The binder covered a patch of the target, an MmcQ/YjbR family DNA-binding protein from Bacteroidota, made up of one face of a helix, a short strand and neighbouring loops. Every structure and binding effect described here was computed, and none was measured.

Target sequence: MNLEELRQYCMSLPGVTEDVKWEDNLCFCVGGKIFTMAGLTDTGTLCFKVTPEQYSELIDSEHFISAPYLGRAKWVFMHDFNYISENELKEWIAKSYEIIKAKLTKRVLSQIERA

Starting nanobody (VHH), numbered sequentially along the chain: QVQLQESGGGLVQAGGSLRLSCKASGITLSEYTTTWYRQAPGKERELVALILTSGSTFTVDSVKGRFTISRDNVQNTVYLEMNNLKPEDTAVYYCNALRPGGRPTYWGQGTQVTVSS

The target's helix presented Glu4, Arg7, Gln8 and Met11 to the binder's framework, CDR1 and CDR3. Its strand, Glu18 to Val20, lay against CDR1 and CDR2, and CDR2 also reached target loop residues Glu23, Asp24 and Leu40. Each candidate was built on and compared with the best design so far, called the template. Substitutions always refer to the binder.

## Candidate 1: positions 52 and 99

Leu52Tyr changed a CDR2 residue resting on target Asp19, and Arg99Met a CDR3 residue grazing target Met11. The predicted outcome was a large loss of affinity. No reliable binding arrangement emerged. Tyrosine may have been too bulky beside the strand, but the two effects could not be separated.

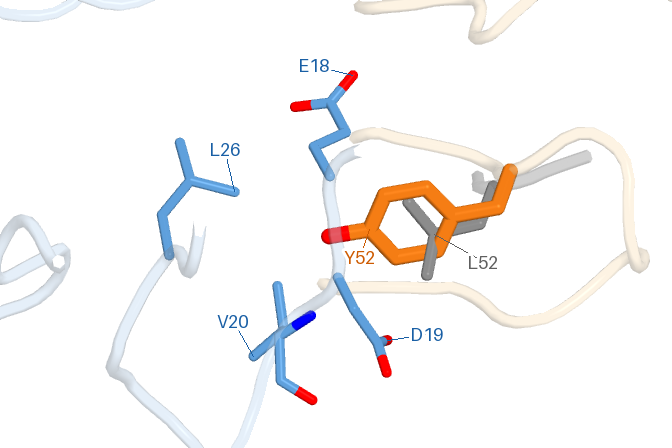
Leu52Tyr near target Glu18, Asp19, Val20 and Leu26, with the old side chain gray, the new one orange and target residues blue. Only one of the repeated predictions is pictured each time, with dashes for its possible hydrogen bonds; the text counts only contacts that most of the models share.

## Candidate 2: position 52

Leu52Val shortened the side chain lying on target Asp19. Incorporating it was predicted to boost affinity. Valine kept that contact, while binder Ser54 and Ser56 gained hydrogen bonds to Asp19. The smaller residue probably let CDR2 settle where its hydroxyls could reach the aspartate. This became the template.

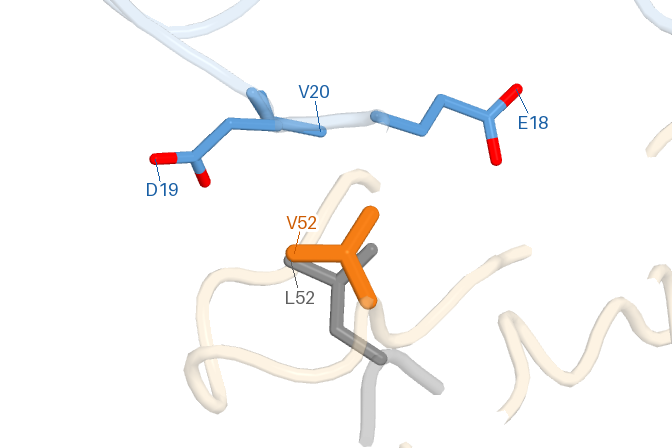
Leu52Val beside target Glu18, Asp19 and Val20.

## Candidate 3: position 58

Phe58Tyr added a hydroxyl to the CDR2 ring lying against target Val20, Asp24 and Leu40. The variant was expected to bind about as well as the template. Tyrosine retained the packing and hydrogen-bonded to target Thr41 and the Leu40 backbone. Such bonds may only repay the cost of stripping water from the groups involved. The substitution was not kept.

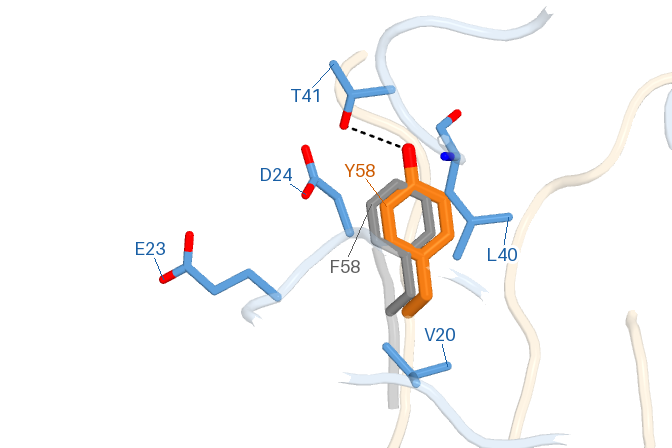
Phe58Tyr among target Val20, Glu23, Asp24, Leu40 and Thr41.

## Candidate 4: positions 98 and 105

Leu98Tyr and Thr105Gly altered CDR3, where the leucine touched target Arg7 and Met11 and the threonine touched Gln8. The computed result was a loss of affinity. Tyr98 hydrogen-bonded to target Glu4 and Gln8, but Gly105 made no lasting contact. Binder Pro100 and Gly101 lost their hold on Met11, as did Ser56 on Asp19. Together the substitutions seem to have displaced CDR3.

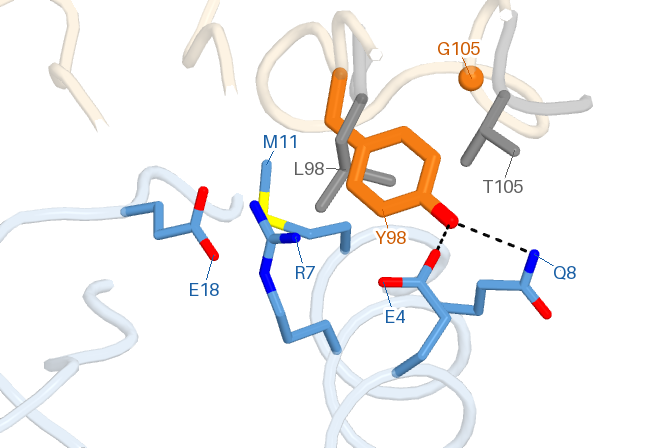
Leu98Tyr and Thr105Gly with target Glu4, Arg7, Gln8, Met11 and Glu18.

## Candidate 5: position 50

Leu50Ile reshaped a CDR2 side chain that only brushed target Val20 and Leu40. Introducing it was predicted to leave affinity essentially unchanged. Isoleucine sat more firmly against Leu40, but exchanging similar hydrophobic residues apparently offered little, and Leu50 stayed.

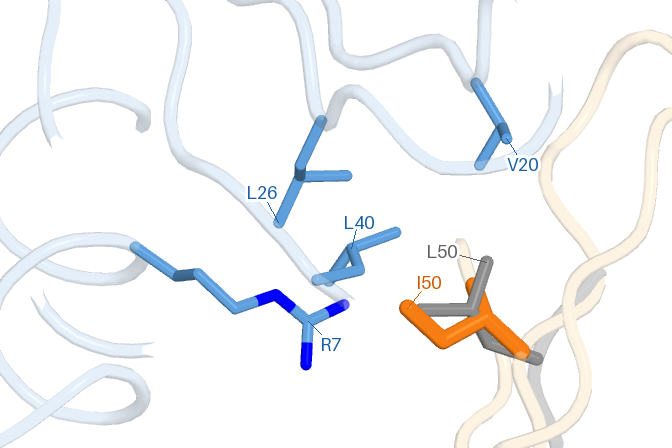
Leu50Ile near target Arg7, Val20, Leu26 and Leu40.

## Candidate 6: positions 58 and 101

Phe58Tyr returned, at the ring touching target Val20, Asp24 and Leu40, alongside Gly101Tyr in CDR3, where the glycine's backbone bonded to that of target Met11. This variant was predicted to bind far better.

Tyr101 lay against target Leu13 and Pro14, and Tyr58 again bonded to Leu40 and Thr41. Binder Gly102 and Ser56 lost hydrogen bonds to Met11 and Asp19, respectively. Since Phe58Tyr alone had been neutral on this template, Tyr101 probably supplied the gain by covering nonpolar surface that glycine could not reach. Both substitutions entered the template.

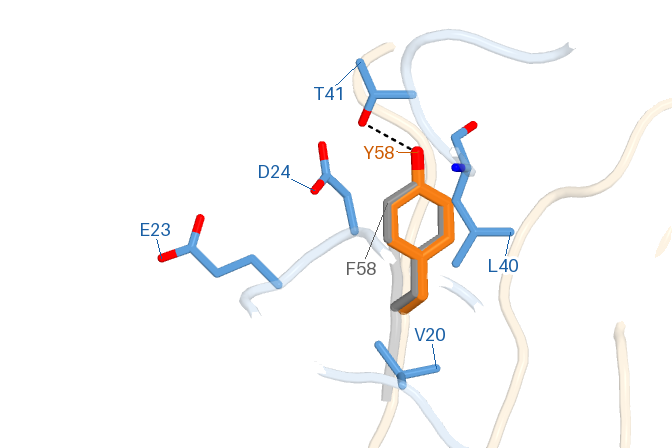
Phe58Tyr with target Val20, Glu23, Asp24, Leu40 and Thr41.

## Candidate 7: positions 50 and 52

Leu50Asp and Val52Asp put acids into CDR2. The leucine had skimmed target Arg7, Val20 and Leu40, and the valine had rested on Glu18 and Asp19. The prediction was a large loss of affinity. The complex could not be modelled with confidence, plausibly because the new negative charges faced an already acidic strand.

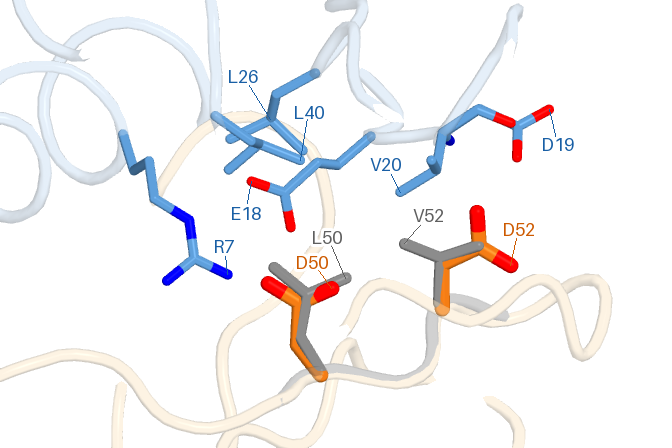
Val52Asp and Leu50Asp laid onto the earlier design's pose, near target Arg7, Glu18, Asp19, Val20, Leu26 and Leu40.

## Candidate 8: positions 56 and 101

Ser56Gly removed a side chain marginally touching target Asp19 and Val20, and Tyr101Leu replaced the ring on Leu13 and Pro14. Incorporating both was predicted to reduce affinity sharply. Gly56 had no steady partner. Leu101 made a backbone bond to target Met11 and touched Pro14 and Ala115, but missed Leu13. Losing the broad aromatic face may have mattered, though a more flexible CDR2 could also have contributed.

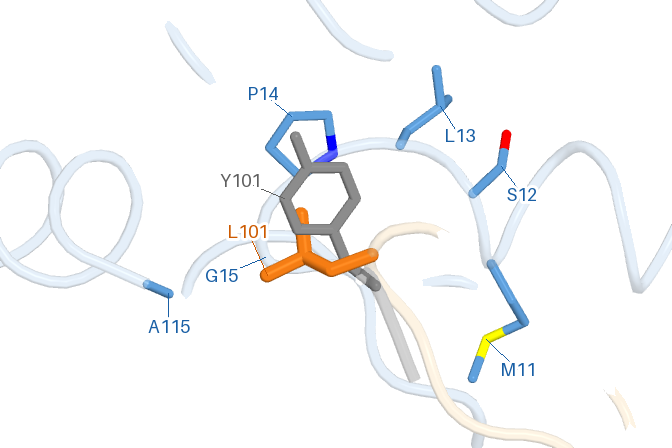
Tyr101Leu beside the target's Met11 to Gly15 segment and Ala115.

## Candidate 9: position 56

Ser56Arg put a long, positive side chain where serine had grazed target Asp19 and Val20. The variant was modelled as binding about the same. Arginine packed against Val20 and hydrogen-bonded to its backbone, while binder Tyr58 lost touch with Val20. One contact seems to have been traded for another, with no salt bridge to show for the charge. Ser56 remained.

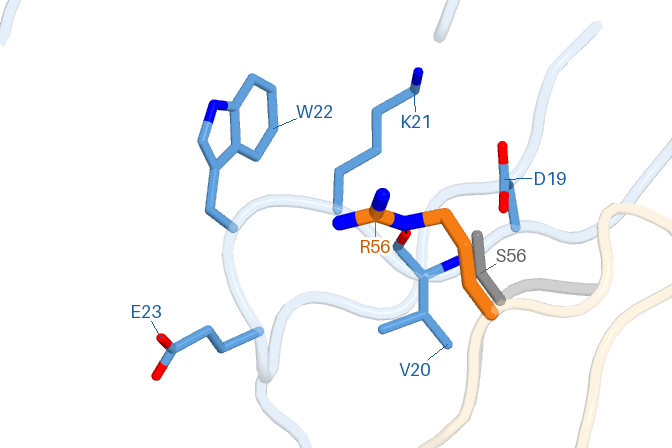
Ser56Arg along target Asp19, Val20, Lys21, Trp22 and Glu23.

## Candidate 10: position 57

Thr57Ile changed a CDR2 residue only faintly in contact with target Val20 and Glu23. The predicted outcome was no real change in affinity. Isoleucine stayed just as peripheral, which probably explains the indifference, although binder Ser56 regained its bond to Asp19. The template was unchanged.

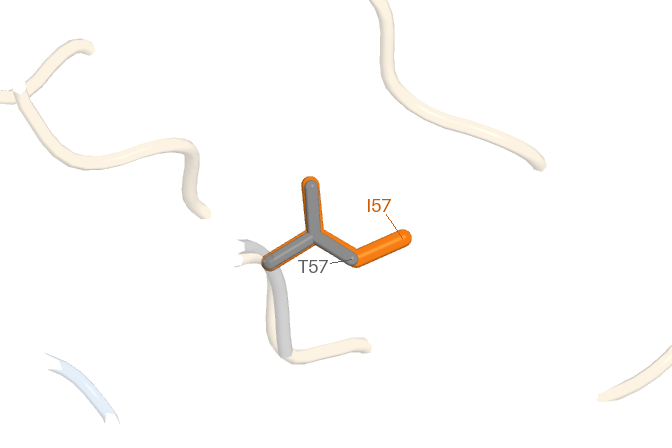
Thr57Ile, with no target residue close enough to be drawn.

## Candidate 11: positions 58 and 105

Tyr58Trp enlarged the ring that touched target Val20, Asp24 and Leu40 and bonded to Leu40 and Thr41. Thr105Ser trimmed a residue hydrogen-bonded to target Gln8. Together they were expected to lower affinity greatly.

Trp58 kept the packing without the hydrogen bonds, and Ser105 still reached Gln8. Elsewhere, binder Tyr37 gained a bond to target Glu4, but binder Thr35, Arg45 and Tyr101 let go of Arg7, Glu4 and Leu13, respectively. The larger ring may have shifted the whole binder, though neither substitution was tested alone.

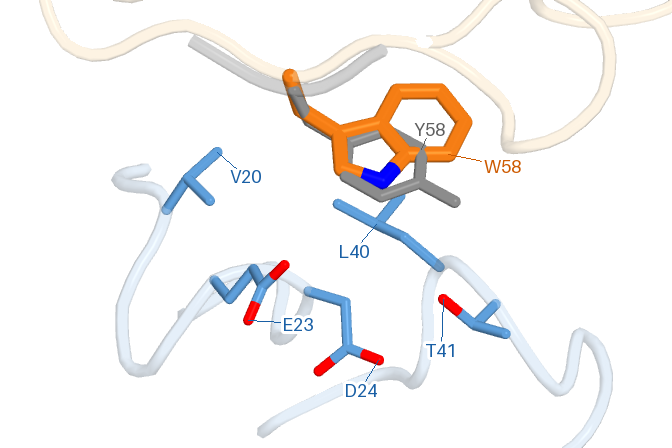
Tyr58Trp against target Val20, Glu23, Asp24, Leu40 and Thr41.

## Candidate 12: position 52

Val52Ile added a single carbon to the side chain on target Glu18 and Asp19. The variant was predicted to bind far worse, and no dependable complex was obtained. The fit here may be very tight. Yet equally large leucine had been accommodated in the starting design, so branching or the intervening substitutions may have mattered too.

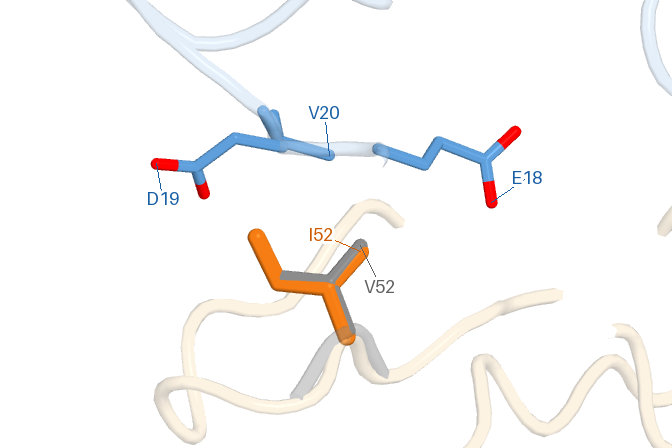
Val52Ile laid onto the earlier design's pose, beside target Glu18, Asp19 and Val20.

## Candidate 13: positions 52 and 56

Val52Tyr and Ser56Ile enlarged the residue resting on target Glu18 and Asp19 and the one brushing Asp19 and Val20. The computed outcome was a steep loss of affinity. The binder found no convincing placement. Position 56 had tolerated arginine, so crowding by Tyr52 was the likelier cause, though isoleucine could not be cleared.

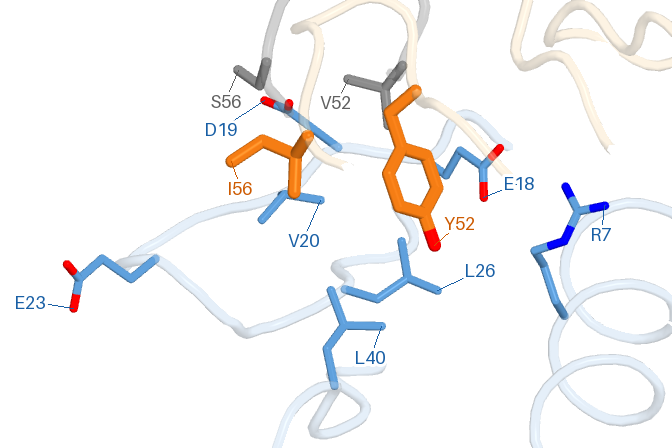
Val52Tyr and Ser56Ile near target Arg7, Glu18, Asp19, Val20, Glu23, Leu26 and Leu40.

## Candidate 14: positions 35 and 101

Thr35Trp replaced a CDR1 residue hydrogen-bonded to target Arg7, and Tyr101Trp the ring covering Leu13 and Pro14. Incorporating the pair was predicted to cut affinity severely. The modelled arrangement was too uncertain to read contacts from. Tryptophan at 35 would remove a hydroxyl and add considerable bulk, so this said little about tryptophan at 101.

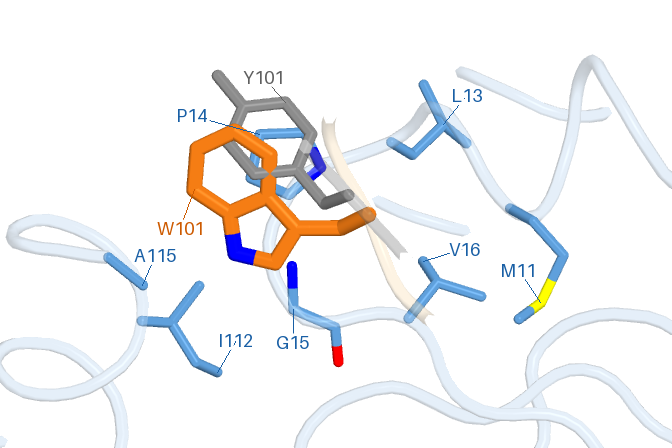
Tyr101Trp near target Met11, Leu13, Pro14, Gly15, Val16, Ile112 and Ala115.

## Candidate 15: positions 58 and 99

Tyr58Phe removed the hydroxyl bonded to target Leu40 and Thr41, and Arg99Gly removed a CDR3 side chain lying on target Ser12. This variant was expected to bind better.

Phe58 still packed against Val20, Asp24 and Leu40, while Gly99 only grazed Met11. The contacts did not explain the gain. The two rings had performed alike earlier, hinting that glycine helped CDR3 settle, but Arg99Gly was never isolated. Both substitutions were carried into the template.

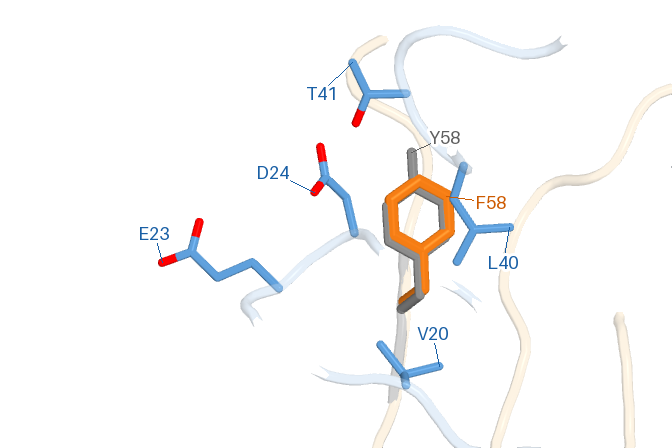
Tyr58Phe among target Val20, Glu23, Asp24, Leu40 and Thr41.

## Candidate 16: positions 52 and 101

Val52Asp changed the residue on target Glu18 and Asp19. Tyr101Gly removed the ring on Leu13 and Pro14 from a residue whose backbone also bonded to Met11. The predicted result was a large drop in affinity.

Asp52 bonded to the target's Val20 backbone but sat close to the like-charged Asp19, which lost its bond from binder Ser54. Gly101 made only a backbone bond to target Val16, and binder Phe58 and Leu98 slipped off Val20 and Gln8, respectively. Repulsion and lost packing probably both contributed.

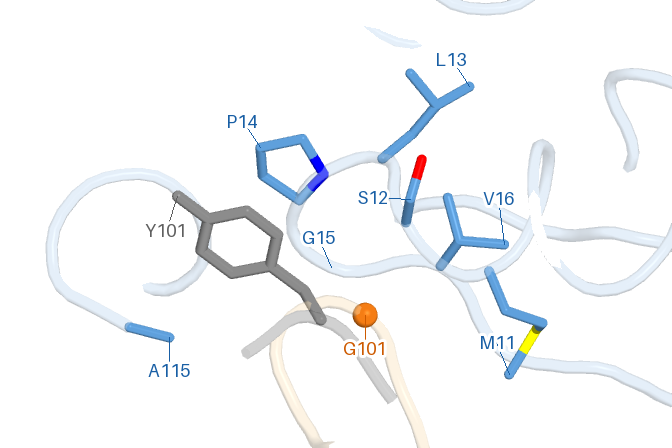
Tyr101Gly beside the target's Met11 to Val16 segment and Ala115.

## Candidate 17: position 52

Val52Phe placed a ring where valine touched target Glu18 and Asp19. Introducing it was predicted to reduce affinity greatly. Phenylalanine kept those contacts and also reached target Val20 and Leu26, but binder Thr35 lost its hydrogen bond to Arg7. The ring may have wedged the surfaces apart, showing how one residue can touch more while the whole interface fits less well.

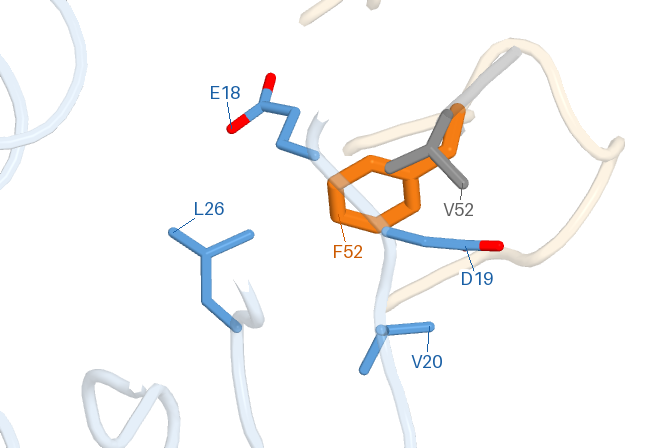
Val52Phe against target Glu18, Asp19, Val20 and Leu26.

## Candidate 18: positions 58 and 98

Phe58Leu replaced the ring on target Val20, Asp24 and Leu40, and Leu98Thr shortened the residue spanning Arg7, Gln8 and Met11. The variant was predicted to bind much worse.

Leu58 kept the same partners, but Thr98 reached only Met11. Binder Thr35, Arg45 and Tyr101 lost their bonds to target Arg7, Glu4 and Met11, respectively. New contacts from binder Tyr37 to Glu4, Leu50 to Leu26 and Lys64 to Asp24 apparently did not compensate. A loosened grip on the helix was a plausible cause, though either substitution could have been responsible.

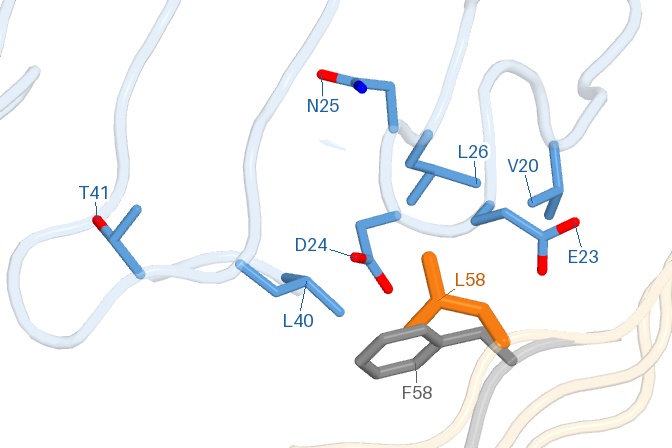
Phe58Leu near target Val20, Glu23 to Leu26, Leu40 and Thr41.

## What the predictions favor

Candidate 15 was the best overall, differing from the start by Leu52Val, Arg99Gly and Gly101Tyr. It had a confidently modelled interface and was predicted to bind far better than the starting nanobody.

Final sequence: QVQLQESGGGLVQAGGSLRLSCKASGITLSEYTTTWYRQAPGKERELVALIVTSGSTFTVDSVKGRFTISRDNVQNTVYLEMNNLKPEDTAVYYCNALGPYGRPTYWGQGTQVTVSS

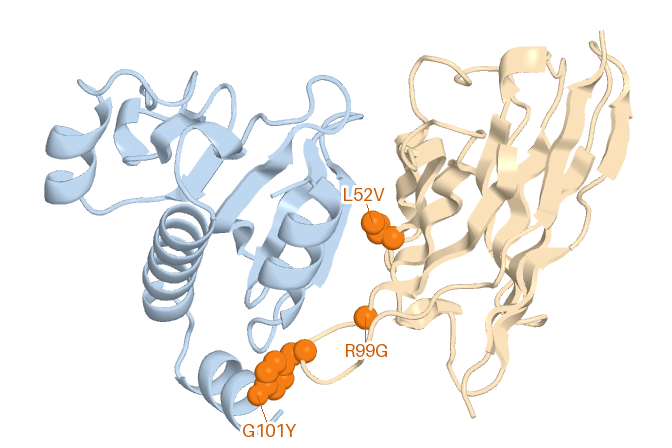
The final complex, with the target pale blue, the binder pale orange and side chains that differ from the start as orange spheres.

Along the target's helix, the predictions favored retaining binder Thr35 and Tyr37 as hydrogen-bond partners for Arg7, Arg45 and Trp107 against Glu4, and hydrophobic Leu98 across Arg7, Gln8 and Met11. The target's Leu13 and Pro14 were best served by tyrosine at binder position 101, with glycine at 99 a less certain preference.

On the target's strand, they favored small, nonpolar valine at binder position 52, flanked by the hydroxyls of Thr33 and Ser54 bonding to Glu18 and Asp19. Target Val20, Asp24 and Leu40 suited phenylalanine or tyrosine at 58. Binder positions 50, 56 and 57 each tolerated a substitution without benefit.

The predictions argued against replacing Val52 with anything larger, placing acids opposite the acidic strand, giving up the ring at 101, or gaining local contacts at the expense of the bonds to target Arg7 and Glu4.